Interviewer: What is the target?

Designer: A Kre9/Knh1-like N-terminal domain-containing protein from Agaricineae fungi, possibly just one domain of it. The binder is an antibody Fv. All structures and binding effects here are computed predictions, not measurements.

Interviewer: Here are the starting sequences, numbered sequentially along each chain.

Target: MRAAVALLAFASSAFAYTVTFPGQNQPWGDSGSNKLTWTKVSTDKQNFTVVLDNQSISGFTPQVLAALVDGASGSTDLNPPNPGWQDGSGYRINLVQDENNLSTIYAQSTQFDIKPSNGSSSTTSKKCDSFFFP

Starting antibody: VH: QVQLQQSAAELARPGASVKMSCKASGYTFTYFNMHWVKQRPGQGLEWIGYIAPDDDNTEYNQNFKDKTTLTADKSSSTAYMQLNSLTSEDSAVYYCARDSIQARGAYWGQGTLVTVSA VL: DIVLTQSPASLAVSLGQRATISCRASESVKYHGQSLLNWFQQTPGQPPKLLIYGASILKSGVPARFSGSGSGTDFSLNIHPMEEDDTAMYFCQQHKQYPFTFGGGTKLEIK

Predicted structure:
Amino acid sequence: MRAAVALLAFASSAFAYTVTFPGQNQPWGDSGSNKLTWTKVSTDKQNFTVVLDNQSISGFTPQVLAALVDGASGSTDLNPPNPGWQDGSGYRINLVQDENNLSTIYAQSTQFDIKPSNGSSSTTSKKCDSFFFP
Amino acid sequence: QVQLQQSAAELARPGASVKMSCKASGYTFTYFNMHWVKQRPGQGLEWIGYIAPDDDNTEYNQNFKDKTTLTADKSSSTAYMQLNSLTSEDSAVYYCARDSIQARGAYWGQGTLVTVSA
Amino acid sequence: DIVLTQSPASLAVSLGQRATISCRASESVKYHGQSLLNWFQQTPGQPPKLLIYGASILKSGVPARFSGSGSGTDFSLNIHPMEEDDTAMYFCQQHKQYPFTFGGGTKLEIK
């Protein structure tokens, strides 16, 4: 019973790249780097280019965040584009073929927000962060 | 290839409602917003609004907010537009158009003609 | 609303000659250094077809005899040399802000 359920769940998702973060209810912060995570299957292309888009903001210009990302790594950190992350809703990450083929989308995140960073409250230079344990 | 196939022409009486469809193929339906555009004979194009098929979020031109309802069905890859309280001013061709990353409205359906007559 | 005014409303051009269509916006359509203005071609009984986006960028598959220019509020579509297949209506369209708006159109014909 348990093995059959696990196989069905995995088999139903096994056809392509899937963005696992960010997504709906899993926002990005508006300062510093943001993480992208994904899964792939063995038949997926080895590399992709990461594009930030927002089809809900009139006039938004898609932003190439990283090119030639290794699909096998499962995650990467992305630096903000110029002039930085802009707060808002309706953002999507596209995993595309290359910079010249932005419409060839291997995978897309669910729509997500970019919000004031919770990380900014956690970087309050604490001296008590010396709990390093070898 | 990307195709947007729209439903057949509608003939309706004043005061009635019509619901037209736009079936998408050749791409993942939830990846792109779907726009709707009105064109009356001998007149320009008017943007009606869009729907985001992945979360059903919509944006309307204020002129159409009380006239139109945009919906989408992910399982059939189909966007819908309903026109209510029809008048002769609603007689037009209505297009669906897929949003594009580089240019908004780059792929268009063939249009659905709506004729409102007494 | 941003009003787009096209001129002329109608234009007849001999084969091989240059056609120029202008579009003026009531306020700037520039966003972060890009002019968010498209040009569409529409033949009778057909949906609009995108020719130019970003004021000047030719869509893939569109012949090089089409070109766009301008920035901010004043834009032009240029067709040179004029060919038989270019007889159509032409529309400019802005997507800088909602509602998206279109120019009134220019009917282009062979003289």
């Amino acid at each position: 019973m348990r093995a059959a359920v696990a196989l069905l769940a995995f088999a139903s998702s096994a056809f392509a790249y899937t963005v696992t973060f960010p997504g709906q209810n899993q926002p990005w912060g508006d300062s510093g780097s943001n993480k992208l995570t994904w899964t792939k299957v063995s038949t997926d292309k080895q590399n992709f280019t990461v594009v930030l888009d927002n089809q809900s903001i009139s006039g938004f210009t898609p932003q190439v965040l990283a090119a030639l990302v290794d699909g096998a790594s499962g995650s990467t950190d992305l630096n903000p584009p110029n002039p930085g992350w802009q707060d808002g809703s309706g953002y999507r990450i596209n995993l595309v073929q290359d910079e010249n083929n932005l419409s060839t989308i291997y995978a897309q995140s669910t729509q997500f927000d970019i919000k004031p960073s919770n990380g900014s409250s956690s970087t309050t230079s604490k001296k008590c962060d010396s709990f390093f344990f070898p | 290839q990307v195709q947007l196939q729209q439903s057949a022409a509608e003939l309706a009486r004043p005061g009635a409602s019509v619901k037209m469809s736009c079936k998408a193929s050749g791409y993942t339906f939830t990846y792109f917003n779907m726009h709707w555009v009105k064109q009356r004979p001998g007149q320009g194009l008017e943007w009606i609004g869009y729907i985001a098929p992945d979360d059903d979020n919509t944006e309307y031109n204020q002129n159409f907010k009380d006239k139109t309802t945009l919906t989408a069905d992910k399982s059939s890859s189909t966007a819908y537009m309903q026109l209510n309280s029809l008048t002769s001013e609603d007689s037009a061709v209505y297009y669906c158009a897929r949003d594009s990353i580089q240019a908004r409205g780059a792929y268009w359906g063939q249009g659905t003609l709506v004729t409102v007559s007494a | 609303d941003i009003v787009l005014t096209q001129s002329p409303a109608s234009l007849a051009v001999s084969l091989g000659q240059r056609a120029t269509i202008s579009c003026r916006a009531s306020e700037s359509v520039k966003y972060h250094g890009q002019s968010l203005l498209n040009w569409f071609q529409q033949t009778p009984g057909q949906p609009p077809k995108l020719l130019i986006y970003g004021a000047s960028i030719l869509k893939s598959g569109v012949p090089a005899r089409f070109s766009g220019s301008g920035s901010g509020t004043d834009f032009s579509l240029n067709i040179h040399p004029m060919e038989e297949d270019d007889t159509a209506m032409y529309f400019c369209q802005q997507h800088k802000q909602y509602p998206f708006t279109f120019g009134g159109g220019t009917k282009l014909e062979i003289k």

Where is the site?

Designer: It covers the target's strand residue D53 and the loop from N54 to P62, a neighbouring surface including R92, N94, L102 and I105 to Q111, and part of the C-terminal tail. I give antibody residues with their chain; the rest belong to the target.

Interviewer: Does heavy-chain N33T leave predicted binding better or worse than in the starting parent sequence?

Designer: Far worse. In CDR-H1, the asparagine hydrogen-bonds to R92 and the backbone of Q55. Threonine stays against Q55 but loses both bonds, probably because it is shorter and lacks the amide. Heavy-chain T30 and Y31 also lose their backbone bonds to R92, and new contacts elsewhere do not compensate. Asparagine stays.

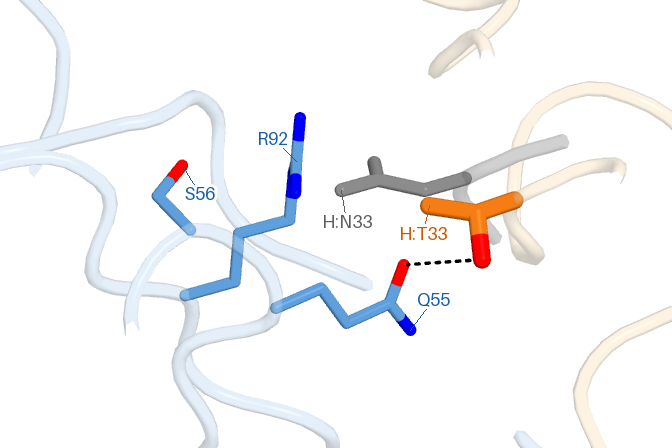
Heavy-chain N33T is shown near Q55, S56 and R92, with the old side chain gray, the new one orange and target residues blue. Only one of the repeated predictions is pictured each time, with dashes for its possible hydrogen bonds; the description keeps to bonds found in a majority of the models.

Interviewer: Would light-chain Y98L be a gain or a loss?

Designer: A predicted loss. This CDR-L3 tyrosine rests against S58 and hydrogen-bonds to the backbone of S56. Leucine cannot make that bond and only grazes S58, which suggests the loop suits a broad ring with a polar group. The parent sequence keeps tyrosine.

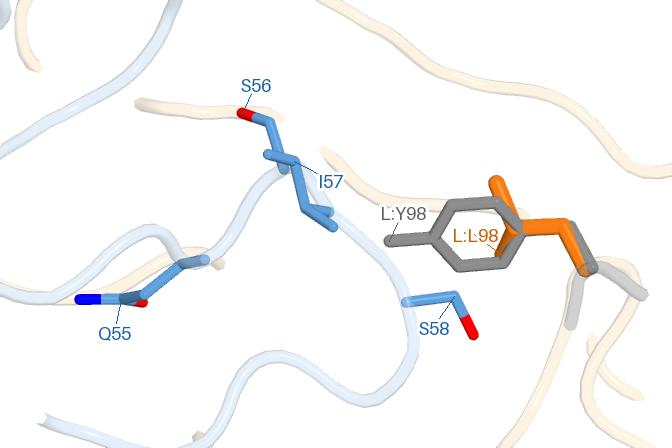
Light-chain Y98L is shown beside target residues Q55 to S58.

Interviewer: Estimate whether heavy-chain I101L improves, impairs or maintains binding.

Designer: It likely improves it. Both side chains contact L102 and I105 from CDR-H3, but leucine trades P62 for D53 and N94. Branching farther from the backbone may fit it better against those strands. The predicted gain comes even though heavy-chain R104 loses its salt bridge to D53. This mutant becomes the parent sequence.

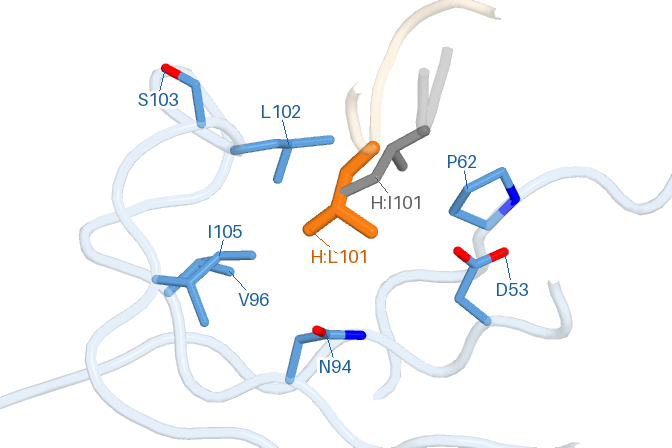
Heavy-chain I101L is shown among target D53, P62, N94, L102 and I105.

Interviewer: Do heavy-chain Y50N and D54T together favour binding or disfavour it?

Designer: The prediction strongly disfavours them. In the parent's CDR-H2, the tyrosine brushes Q55 and S56, while the aspartate forms a salt bridge with R92 and hydrogen-bonds to Q111. The mutant cannot be placed reliably on the target, so I cannot describe new contacts or divide the blame. Neither substitution is kept.

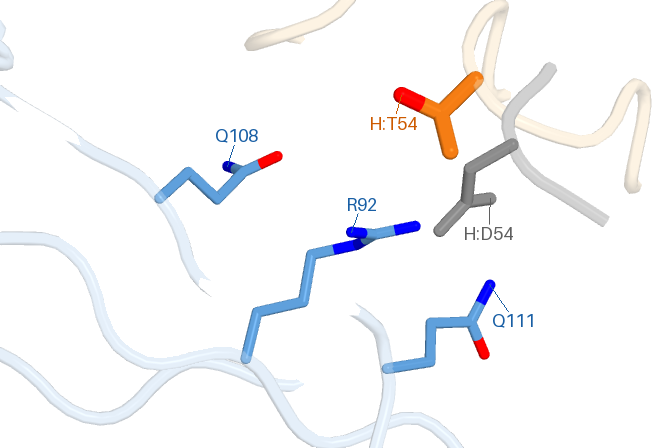
Heavy-chain D54T is shown with target R92, Q108 and Q111.

Interviewer: Predict the consequence of heavy-chain F32Q for target engagement.

Designer: Probably weaker engagement. The CDR-H1 phenylalanine lies against I105. Glutamine exchanges that for a hydrogen bond to Q55, and heavy-chain T30 loses its bond to R92. A polar amide seems a poor replacement beside a hydrophobic residue, so phenylalanine stays.

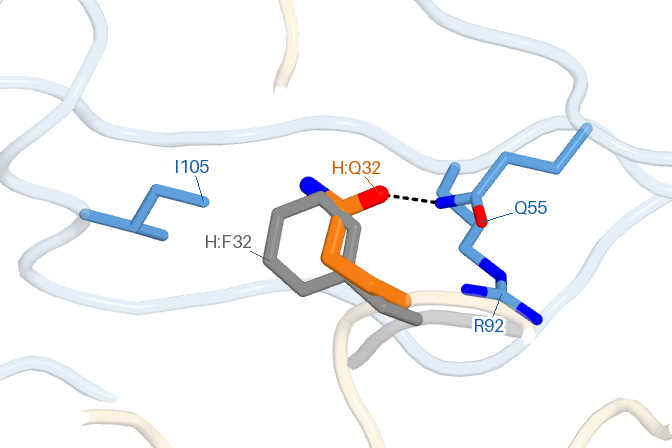
Heavy-chain F32Q is shown with target Q55, R92 and I105.

Interviewer: Is binding better or worse with heavy-chain D54E and light-chain Q34Y?

Designer: Better, as modelled. The longer glutamate gives up the R92 salt bridge, keeps its hold on Q111, and adds contact with T110 and a bond to the Q111 backbone. In CDR-L1, tyrosine loses glutamine's hydrogen bond to T61 and hardly meets it. Glutamate's reach is a plausible explanation, but the two are not separated. Both enter the parent sequence.

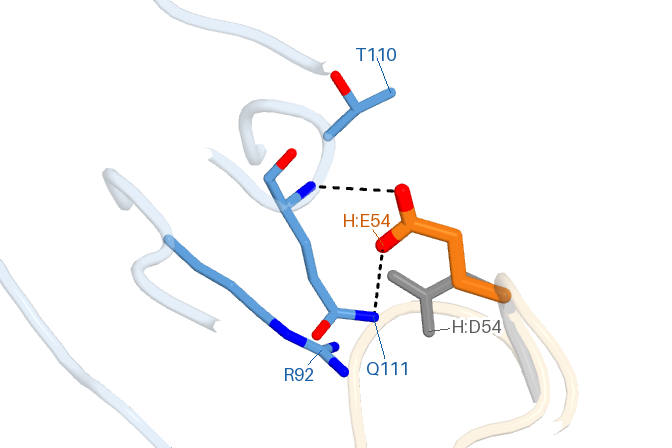
Heavy-chain D54E is shown with target R92, T110 and Q111.

Interviewer: Would heavy-chain E54D and L101I, with light-chain Y34K and S35D, be a gain or a loss?

Designer: A large predicted loss. Aspartate regains R92 but loses T110 and the Q111 backbone. Isoleucine returns to P62 and L102, leaving D53, N94 and I105. Neither new light-chain residue holds a lasting target contact. Undoing earlier substitutions may explain part of the drop, though the light-chain pair could matter too. The parent sequence stands.

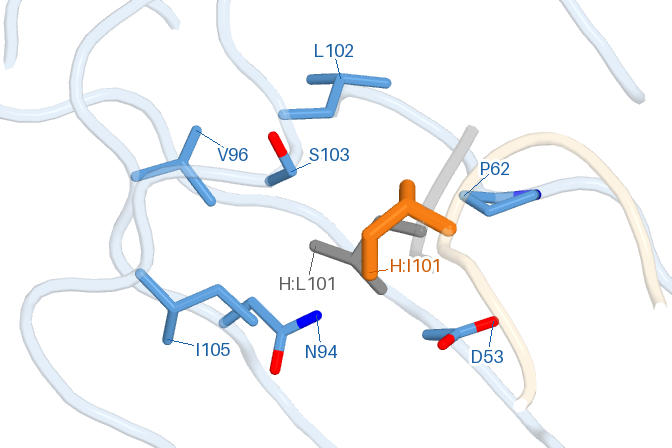
Heavy-chain L101I is shown among target D53, P62, N94, L102 and I105.

Interviewer: Does heavy-chain Q102E improve, impair or maintain binding?

Designer: It likely maintains it. Glutamine and glutamate are similar in shape, and both lean on the target's L102 from CDR-H3, so the charge seems to matter little. Glutamine stays.

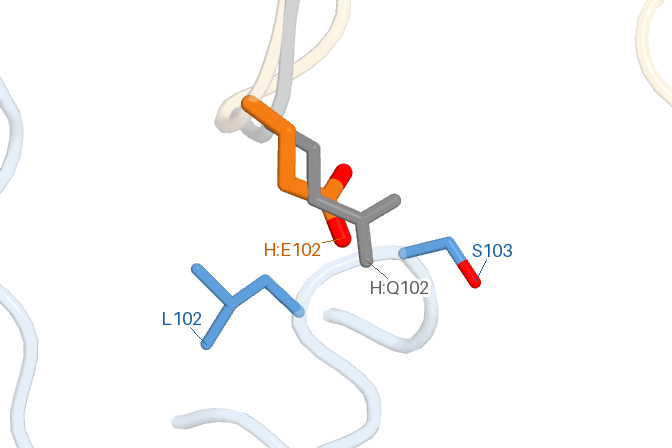
Heavy-chain Q102E is shown beside target L102 and S103.

Interviewer: Do heavy-chain A52W and light-chain Y98W favour binding or disfavour it?

Designer: They are predicted to disfavour it heavily. The light-chain tryptophan preserves tyrosine's contacts with S56 and S58. The heavy-chain tryptophan presses against R92 and Q111, which alanine only skims from CDR-H2. Meanwhile, heavy-chain E54 loses its packing and backbone bond with Q111, and heavy-chain L101 loses N94. I suspect crowding near Q111, but neither substitution is isolated. Both are dropped.

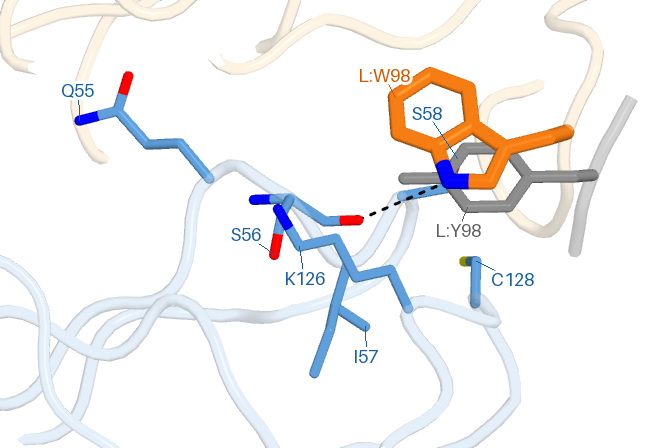
Light-chain Y98W is shown with target Q55 to S58, K126 and C128.

Interviewer: What is the consequence for engagement of heavy-chain Y31W with light-chain Y31K, L36F and Q97K?

Designer: Probably stronger engagement. The heavy-chain tryptophan keeps tyrosine's contacts with I105, A107 and Q108, and its backbone bonds to Q55, R92 and Q108. Light-chain F36 extends leucine's contact from G59 to F60. Light-chain K31 swaps tyrosine's packing on G59 for glancing contacts with that loop and the tail around D129. Light-chain K97, like glutamine, just brushes S58. Larger hydrophobic surfaces may help, but no single substitution can take credit. All four join the parent sequence.

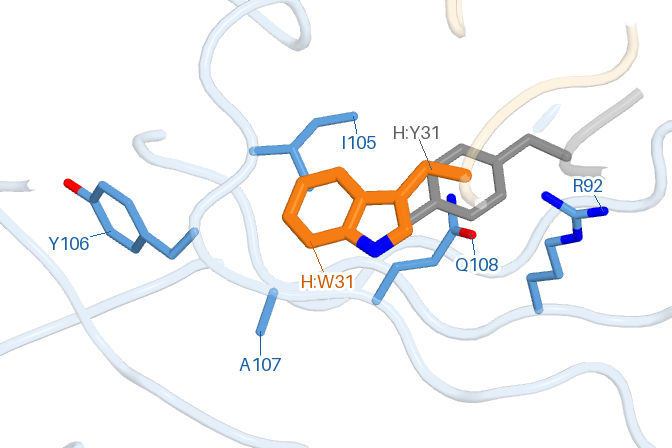
Heavy-chain Y31W is shown with target R92 and I105 to Q108.

Interviewer: Tell me whether heavy-chain F32M with light-chain Y34H binds better or worse than the parent sequence.

Designer: Neither; predicted binding looks about equal. Methionine meets I105 more lightly than phenylalanine, and heavy-chain N33 loses its bond to R92. Histidine, like tyrosine, scarcely reaches T61. The contacts do not explain why those losses cost so little, though methionine does remain hydrophobic. Neither is carried forward.

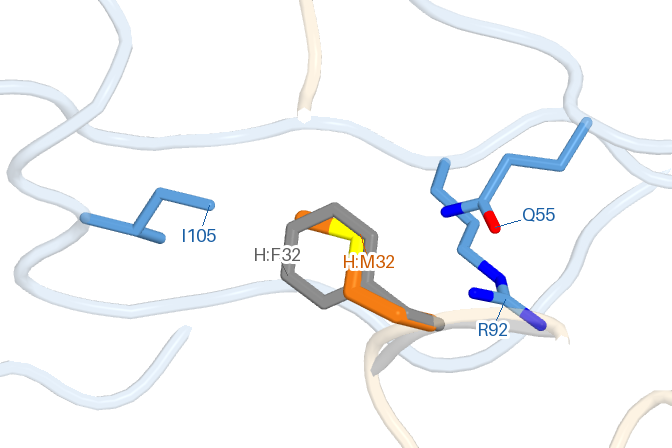
Heavy-chain F32M is shown with target Q55, R92 and I105.

Interviewer: Would heavy-chain T30D, W31N and R104Q, with light-chain H32I, be a gain or a loss?

Designer: A large loss in the prediction, and the antibody shifts on the target. Heavy-chain D30 loses the backbone bond to R92. Heavy-chain N31 makes side-chain bonds to R92 and Q108 but gives up tryptophan's cover of I105 and A107. Heavy-chain Q104 loses arginine's faint contacts with N54 and F60. Light-chain I32 leaves F133, where histidine rests, and only grazes P83. Losing ring contacts may contribute, but the shift obscures individual effects. The parent sequence is unchanged.

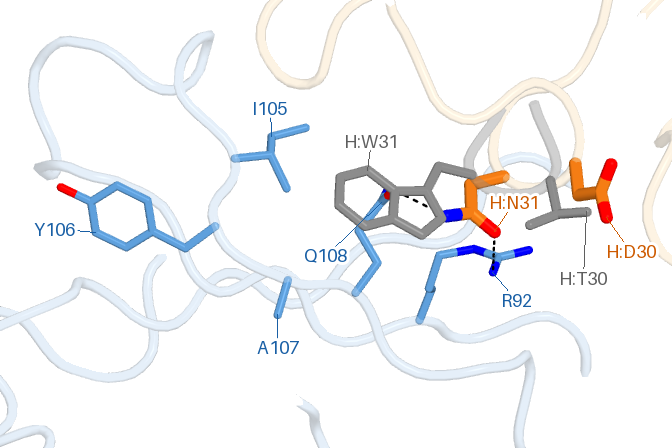
Heavy-chain W31N and T30D are shown with target R92 and I105 to Q108.

Interviewer: Estimate whether heavy-chain E54L improves, impairs or maintains binding.

Designer: It likely impairs it severely. Leucine still lies against T110 and Q111 but cannot hydrogen-bond to the Q111 backbone. With nothing else substituted, this suggests that filling the space is not enough: the bond, the negative charge or both matter. Glutamate stays.

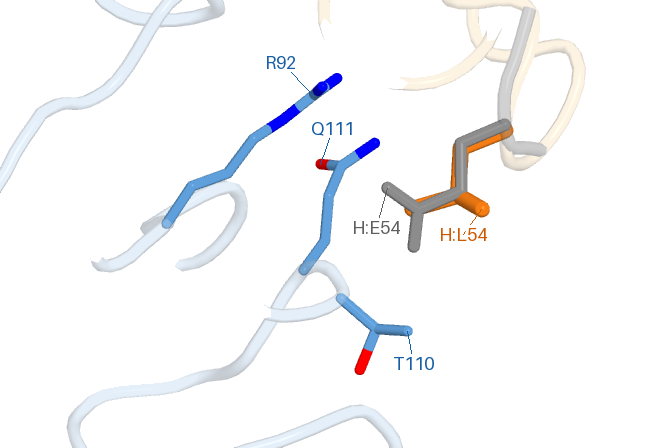
Heavy-chain E54L is shown with target R92, T110 and Q111.

Interviewer: Does light-chain K96L favour binding or disfavour it?

Designer: Neither, the prediction suggests. This CDR-L3 residue bonds to S58 and G59 through its backbone, which leucine does equally well, so the side chain seems secondary. Lysine stays.

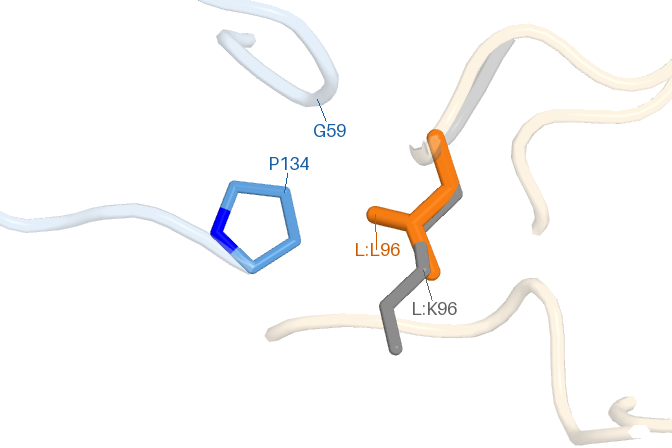
Light-chain K96L is shown with target G59 and P134.

Interviewer: Which design comes out best overall?

Designer: The one carrying heavy-chain Y31W, D54E and I101L with light-chain Y31K, Q34Y, L36F and Q97K. Its interface is modelled with confidence, and its predicted binding is far better than at the start.

Final antibody: VH: QVQLQQSAAELARPGASVKMSCKASGYTFTWFNMHWVKQRPGQGLEWIGYIAPEDDNTEYNQNFKDKTTLTADKSSSTAYMQLNSLTSEDSAVYYCARDSLQARGAYWGQGTLVTVSA VL: DIVLTQSPASLAVSLGQRATISCRASESVKKHGYSFLNWFQQTPGQPPKLLIYGASILKSGVPARFSGSGSGTDFSLNIHPMEEDDTAMYFCQQHKKYPFTFGGGTKLEIK

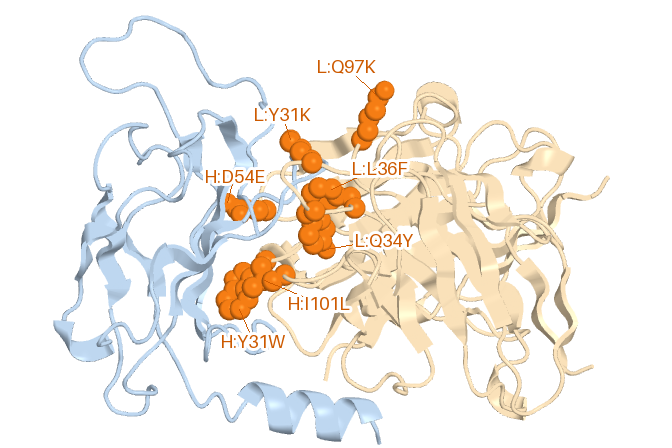
The whole final complex is shown with the target pale blue, the antibody pale orange and side chains that differ from the start as orange spheres.

Interviewer: What does this target want from a binder?

Designer: The predictions favour hydrophobic cover around I105, with precisely placed polar groups nearby. On the heavy chain, that means an aromatic at 31, phenylalanine or perhaps methionine at 32, and leucine at 101 reaching toward N94. They also favour heavy-chain N33 for its bonds to Q55 and R92, and heavy-chain E54 for the Q111 backbone.

On the light chain, they favour Y98 against S56 and S58, with the CDR-L3 backbone bonding to S58 and G59. Light-chain F36 against F60 belongs to a favoured combination. Heavy-chain 102 and light-chain 96 each tolerate the one substitution tried.

The predictions argue against threonine at heavy-chain 33, glutamine at heavy-chain 32, and leucine at heavy-chain 54 or light-chain 98. Less certainly, they warn against bulk at heavy-chain 52 and a small polar residue at heavy-chain 31.